Side-chain variants of a nanobody against glycine cleavage system H protein

The target is glycine cleavage system H protein: MPNIRYTKDHEYIRPDPDGAVVGITDFAQSQLGDVVFVELPVIGAVLARGAEAAVVESVKAASGVNAPASGEVIEVNSALEEKPGLVNEDPNGSGWFFKLTLADPSELDALMDEEAYEAFIKTIA

The starting nanobody, numbered sequentially rather than by an antibody scheme, is: QLQLVESGGGLVQAGGSMRLSCAASRNIRFYNVGWHRQAPGKQRELVAKISLGGTDYADSVKGRFTISRDNTKNTVYLQMNSLKVEDTAVYYCAADQAFKSETYWGQGTQVTVSS

In silico complex, binder last:
Amino acid sequence: MPNIRYTKDHEYIRPDPDGAVVGITDFAQSQLGDVVFVELPVIGAVLARGAEAAVVESVKAASGVNAPASGEVIEVNSALEEKPGLVNEDPNGSGWFFKLTLADPSELDALMDEEAYEAFIKTIA
Amino acid sequence: QLQLVESGGGLVQAGGSMRLSCAASRNIRFYNVGWHRQAPGKQRELVAKISLGGTDYADSVKGRFTISRDNTKNTVYLQMNSLKVEDTAVYYCAADQAFKSETYWGQGTQVTVSS
Repeated sequence: MPNIRYTKDHEYIRPDPDGAVVGITDFAQSQLGDVVFVELPVIGAVLARGAEAAVVESVKAASGVNAPASGEVIEVNSALEEKPGLVNEDPNGSGWFFKLTLADPSELDALMDEEAYEAFIKTIA
Repeated sequence: QLQLVESGGGLVQAGGSMRLSCAASRNIRFYNVGWHRQAPGKQRELVAKISLGGTDYADSVKGRFTISRDNTKNTVYLQMNSLKVEDTAVYYCAADQAFKSETYWGQGTQVTVSS
């Protein structure tokens, strides 16, 4: 059963055995257009929920990628440095941004599940 | 948390010029930054905006106002020329990002244009 959760700012967080994987949704990448640059967080950084952890930039727009939950960055997707277009091509898979530990797993309970997120984007599309 | 502080407002005679500054607490090169104004009894209106895609202006200020950005100083400017009495307002700096819902606002700076 997928445990993926979503913020209203179109970040996703997907728990896995060592922590949780963070990226941006298909909706978010579609709003940006062709991604040309990603700035990833430093491994070892300790993030509070909502802190800006990464930056994604297209030819026409940019946004911060905030931590959906509090934790420490334990892995980054270095492939995005050479192939930022993976964010467009496969946002939920190879286009992931970083992995963090979950300092407080209960923070995920406040986030939208997939059904709630799909309903949310229909109200703003 | 992004904080924005406007400065440069004051009293100026009609036909004069003034430059407003919006200093950000951190790097804002990725942000859409706009100047808004609110005259007494009116709703706040967008005056000028700068983004990676370029600049936009309200029709009432086109050709008179210029927005610009200095990313090395984390500062956005509004150069206001040929000022008119109807330009009198509190001017606010605002910043947002592509698909983010939050808009950050400064406290505003008063511009008063006397006849």

All structures and binding outcomes described here are computed predictions, not measurements.

The first step is A98Y in CDR3, where the binder's Ala98 shares a backbone hydrogen bond with target Ala62. The predicted effect on binding is unfavorable, and the starting design remains the baseline. The variant cannot be placed reliably on the target; a tyrosine ring may be too bulky where the two backbones meet.

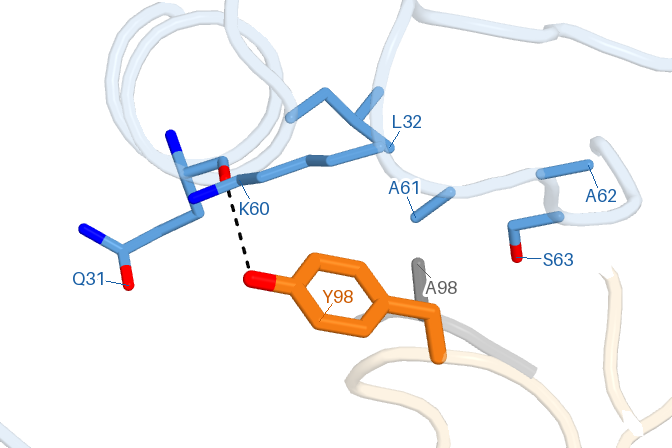
A98Y is shown with the old side chain gray, the new one orange, and target residues, including Ala61, Ala62 and Ser63, blue. Throughout, dashed lines are the polar contacts of just the one model drawn; the text goes by what most predictions agree on, which may be fewer bonds.

A98W+F99S changes the same alanine together with Phe99, which rests against target Asp9, His10, Ile24, Ala28, Leu32, Val56 and Ser63. In predicted binding, the pair falls far behind the baseline. No dependable pose emerges, so crowding at 98, loss of hydrophobic contact at 99, or both could be responsible.

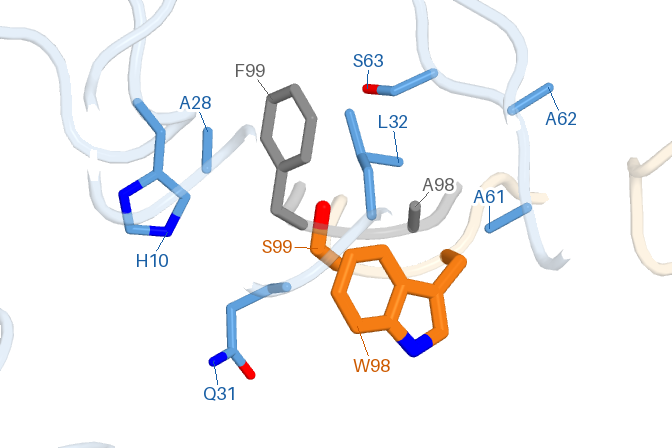
A98W+F99S is shown beside target Ala28, Leu32 and Ala62.

L52N+A98Y again replaces the alanine opposite target Ala62, along with CDR2 Leu52, which touches target Glu57 and Ala62. Binding is expected to diminish, and the pose is uncertain. Since A98Y is unfavorable alone, little can be inferred about the asparagine.

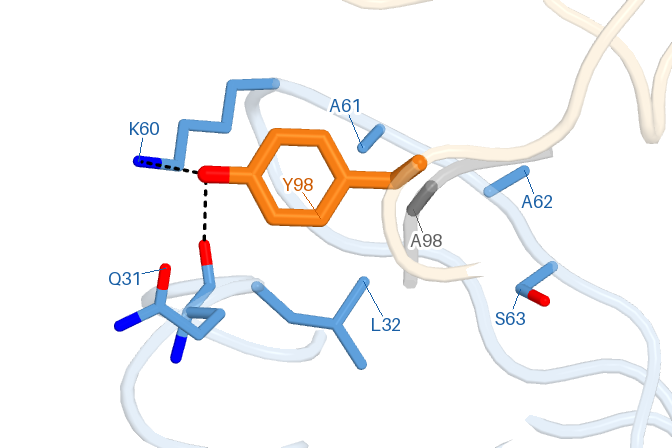
The A98Y swap of this pair is shown near target Lys60, Ala61 and Ala62.

F30A+F99I removes two rings, that of CDR1 Phe30 from target Val55 and Ala62, and that of Phe99 from the patch around target Leu32. Modelled affinity is roughly preserved, and the baseline stays. Ala30 touches target Ala62 and Ser63, Ile99 keeps target Ala28, Leu32 and Ser63, and the binder's Gln97 loses its hydrogen bond to target Gly64. Neither ring appears essential, although opposing effects could cancel.

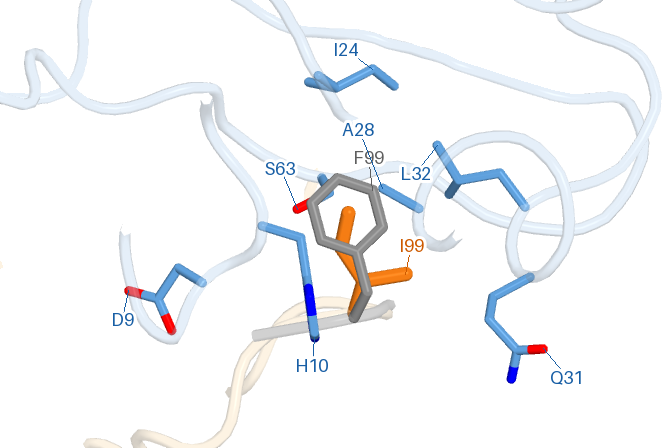
F99I is shown with target Ala28, Leu32 and Ser63.

F99L alone replaces the ring on that same patch. Predicted affinity improves, and the variant becomes the baseline. Leu99 lies against target Ala28, Leu32 and Ser63 and hydrogen-bonds to that serine through its backbone, while the binder's Lys100 gains a hydrogen bond to target Asn66. Leucine probably covers the nonpolar surface while letting the loop settle more comfortably.

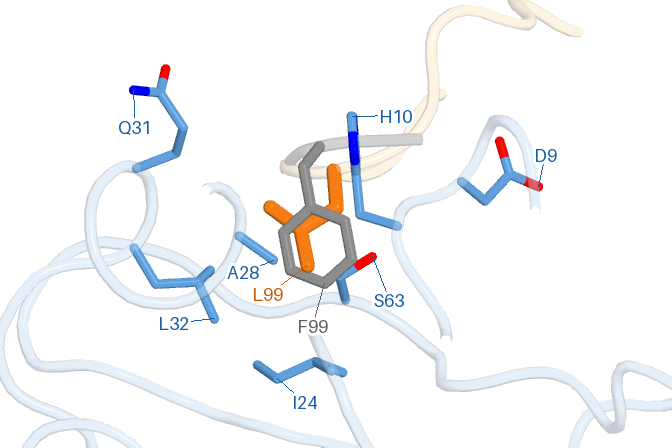
F99L is shown with target Ile24, Ala28, Leu32 and Ser63.

F30S+L52R alters Phe30, now touching target Val55 and Ala62 through Gly64, and Leu52, touching target Glu57, Ala61 and Ala62. The pair is predicted to make a tighter binder and is carried forward. Arg52 forms a salt bridge with target Glu57, hydrogen-bonds to the backbone of target Ser58 and lies along target Lys60 and Ala61; Ser30 touches target Ala62 and Ser63. The binder's Gln97 trades target Gly64 for Glu52, and the bond to target Asn66 disappears. Charge pairing is a plausible reason, though this step does not separate the swaps.

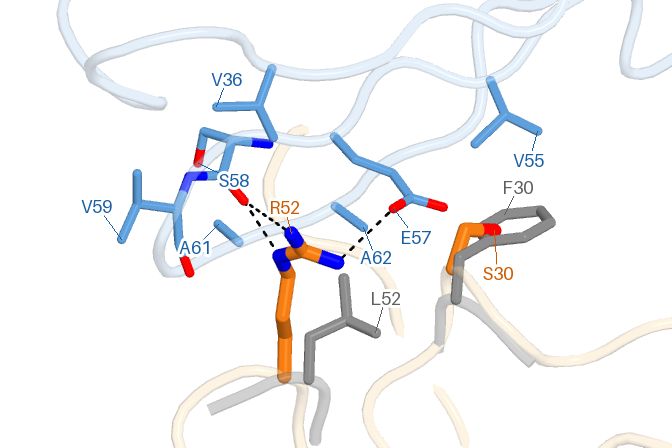
F30S+L52R is shown with target Val55, Glu57, Ser58 and Ala62.

L99V shortens the side chain on target Ala28, Leu32 and Ser63. The computed effect is strongly unfavorable. Val99 leaves those residues for target His10 and Gln31, and its backbone hydrogen bond moves to the histidine. Valine seemingly lacks the reach to fill the patch, and new hydrogen bonds from the binder's Ser30 and Ala98 do not compensate.

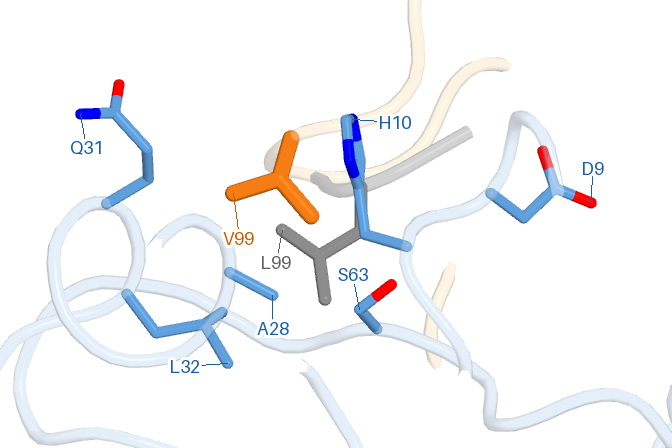
L99V is shown with target His10, Ala28, Gln31 and Leu32.

Q97R replaces the CDR3 glutamine that hydrogen-bonds to target Glu52 and touches target Ser63. In modelled binding, this is a setback from the baseline. Arg97 forms a salt bridge with that glutamate and still touches the serine, but the binder's Leu99 loses both its packing and its hydrogen bond with target Ser63. The longer side chain may gain its charge pair by displacing the loop.

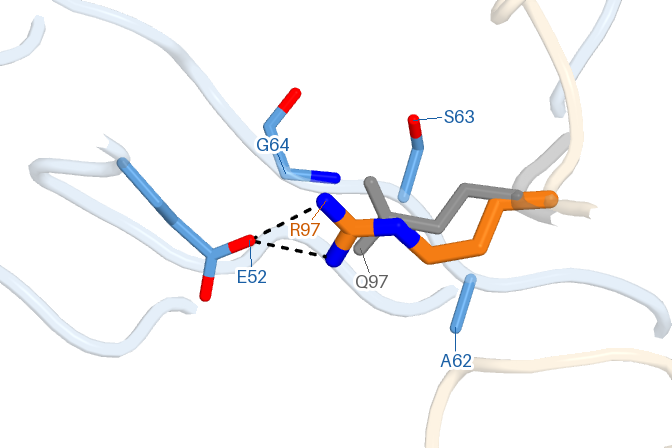
Q97R is shown with target Glu52, Ser63 and Gly64.

R26E+S51I changes CDR1 Arg26, which has a salt bridge to target Glu52, and CDR2 Ser51, which has no persistent contact. Binding is expected to improve greatly, and both swaps enter the baseline. Glu26 makes no lasting contact, while Ile51 settles against target Glu57 and Ala61. The binder's Arg29 moves its salt bridge from target Glu57 to Glu52 and also meets target Glu39 and Val55, as Ser30 leaves target Ala62 and Ser63. The gain could come from added nonpolar packing, the rearranged CDR1, or both.

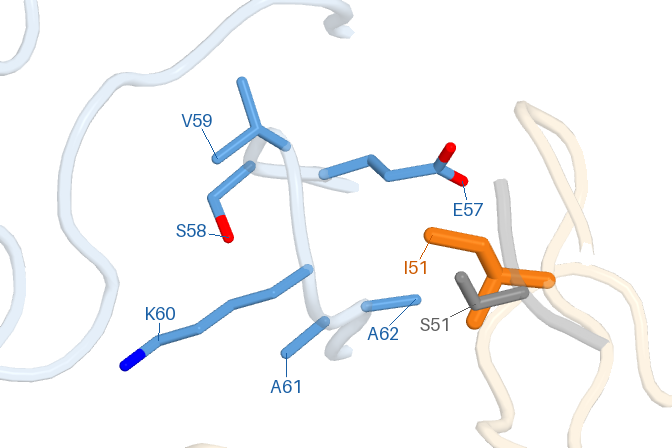
S51I is shown near target Glu57 and Ala61, with the old binder laid onto the new pose.

A98Y+L99H changes the alanine bonded to target Ala62 and the leucine that now touches target Ile24, Ala28, Leu32 and Ser63. Predicted affinity drops sharply. With no trustworthy pose, contacts cannot explain the loss, although it agrees with the earlier result for tyrosine.

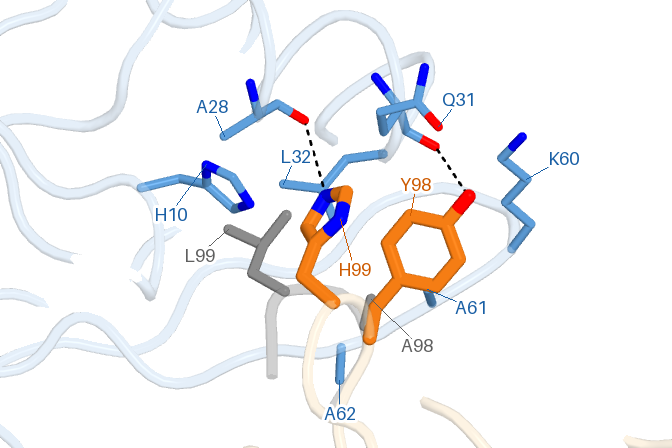
A98Y+L99H is shown with target Ala28, Leu32 and Ala62.

L99H alone replaces that leucine on the same patch. Computed affinity worsens greatly. His99 keeps target Ala28 and Leu32 but exchanges target Ile24 and Ser63 for His10, Gln31 and a hydrogen bond to the Asp9 backbone. The binder's Arg29 also loses target Glu52 and Val55. A polar ring is probably a poor match for this largely hydrophobic site.

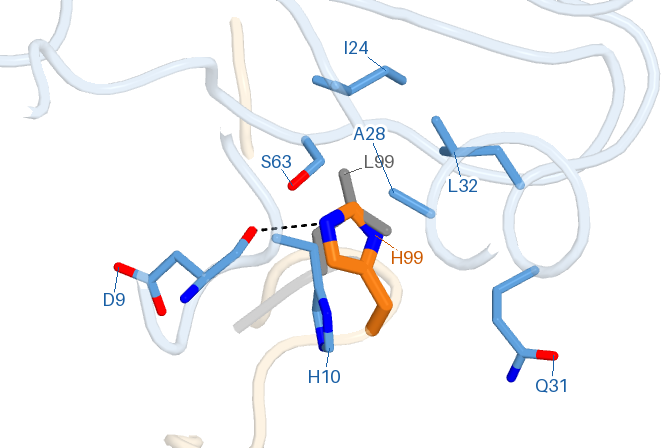
L99H is shown with target Asp9, His10, Ala28 and Leu32.

N32T alters CDR1 Asn32, which touches target Ala62 and hydrogen-bonds to its backbone. The binder is predicted to be neither appreciably tighter nor looser, so asparagine stays. Thr32 gives up the packing but keeps the hydrogen bond, suggesting that either small polar side chain can serve.

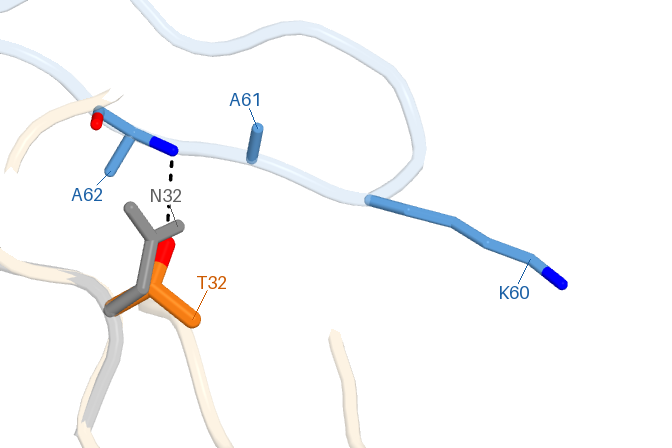
N32T is shown with target Lys60, Ala61 and Ala62.

Y31N+I51N replaces CDR1 Tyr31, which only grazes target Ala62, and Ile51, which lies on target Glu57 and Ala61. The predicted effect is highly unfavorable. Asn31 remains peripheral, and Asn51 exchanges the packing for a hydrogen bond to the backbone of target Lys60. The binder's Arg29 and Gln97 both lose their bonds to target Glu52. Lost nonpolar contact at 51 may matter, but so may a role for the tyrosine in shaping CDR1.

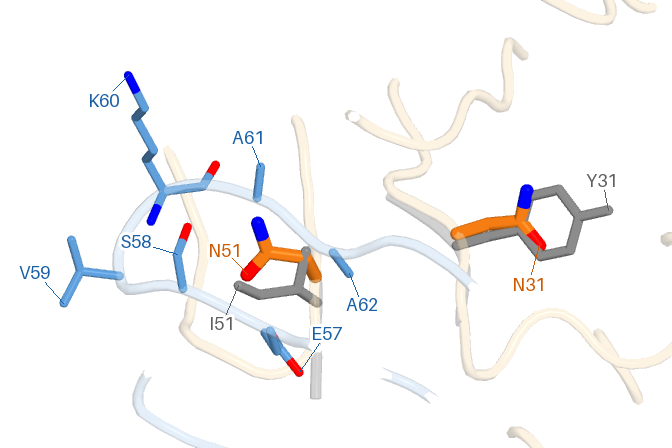
Y31N+I51N is shown with target Glu57, Lys60, Ala61 and Ala62.

A98D places a carboxylate where the binder's backbone pairs with target Ala62. In computed binding, it is a large retreat from the baseline. Asp98 keeps that bond, adds another to the same backbone and touches target Ala61, while the binder's Arg29 shifts from target Glu39, Glu52 and Val55 to Phe37 and Glu57. Stripping water from a charge in so confined a spot may cost more than the added contacts return.

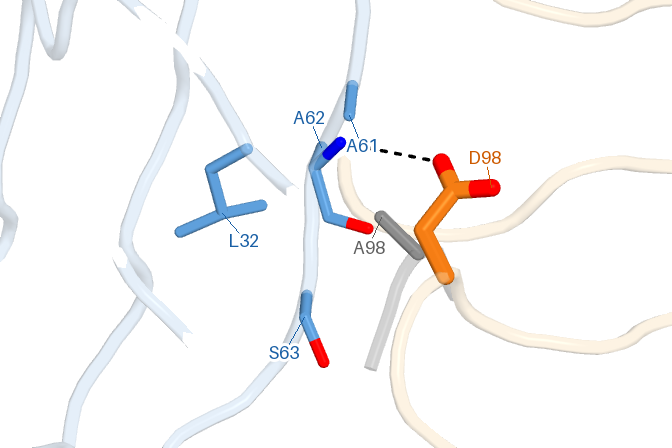
A98D is shown with target Ala61, Ala62 and Ser63.

I51S+Q97N shrinks both the isoleucine on target Glu57 and Ala61 and the glutamine that reaches target Glu52 and Ser63. Binding is expected to be much diminished. Ser51 merely brushes the target, Asn97 bonds to target Ser63 and Gly64 instead of Glu52, and the binder's Leu99 loses target Ile24. Either new side chain may be too short for its site.

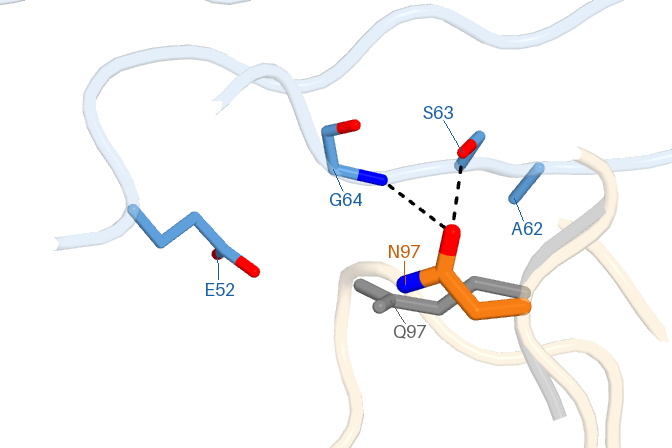
Q97N is shown with target Glu52, Ser63 and Gly64.

R52G removes the binder's arginine that now lies against target Phe37 and holds target Glu57 by a salt bridge and a backbone hydrogen bond. Modelled affinity falls. Gly52 makes only glancing contacts, and the binder's Arg29 abandons target Glu39 and Glu52 for the vacated site. This suggests that both arginines are needed to cover these acidic residues, though glycine's flexibility may also contribute.

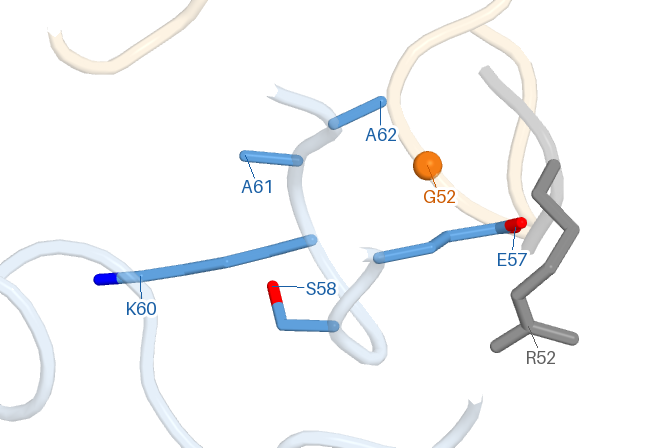
R52G is shown near target Glu57, Ser58 and Lys60, with the old binder laid onto the new pose.

S30K+N32I changes Ser30, now bonded to target Glu52 and touching target Val55, and Asn32, bonded to target Ala62. The pair is predicted to make a far looser binder. Lys30 forms a salt bridge with target Glu52 as the binder's Arg29 loses its own, and Ile32 touches target Ala61 without a hydrogen bond. Competition between the positive charges and the missing bond are both possible causes.

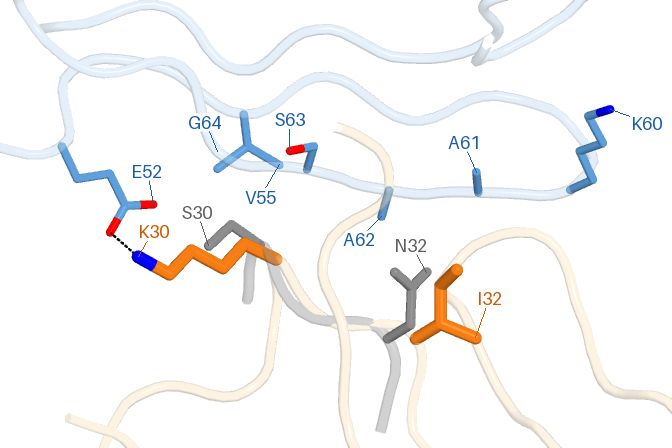
S30K+N32I is shown with target Glu52, Val55, Ala61 and Ala62.

The best design of the series carries R26E+F30S+S51I+L52R+F99L and has a confidently modelled interface. It is predicted to bind far better than the start, and its sequence is: QLQLVESGGGLVQAGGSMRLSCAASENIRSYNVGWHRQAPGKQRELVAKIIRGGTDYADSVKGRFTISRDNTKNTVYLQMNSLKVEDTAVYYCAADQALKSETYWGQGTQVTVSS

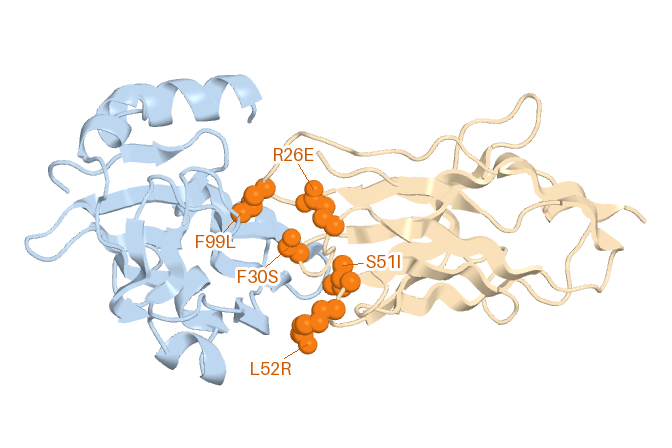
The final complex is shown with the target pale blue, the binder pale orange, and side chains that differ from the start as orange spheres.

The predictions favor a binder whose CDR3 lies closely along target Ala62 to Gly64. Position 98 is best kept as alanine, and position 99 prefers leucine against target Ile24, Ala28 and Leu32. Flanking them, the binder's Gln97 hydrogen-bonds to target Glu52, and Lys100, never varied, pairs with target Glu11.

In the other loops, the favored design meets the target's acidic surface with Arg29 on target Glu39 and Glu52 and Arg52 on target Glu57. It also has a small hydrogen-bonding residue, asparagine or threonine, at 32. Serine at 30, nonpolar isoleucine at 51 and glutamate at 26 belong to this arrangement, though they are tested only in pairs of swaps. The predictions argue against bulky or charged residues at 98, valine or histidine at 99, arginine at 97 and glycine at 52. They also caution that a new salt bridge or hydrogen bond need not help when existing contacts are lost along with it.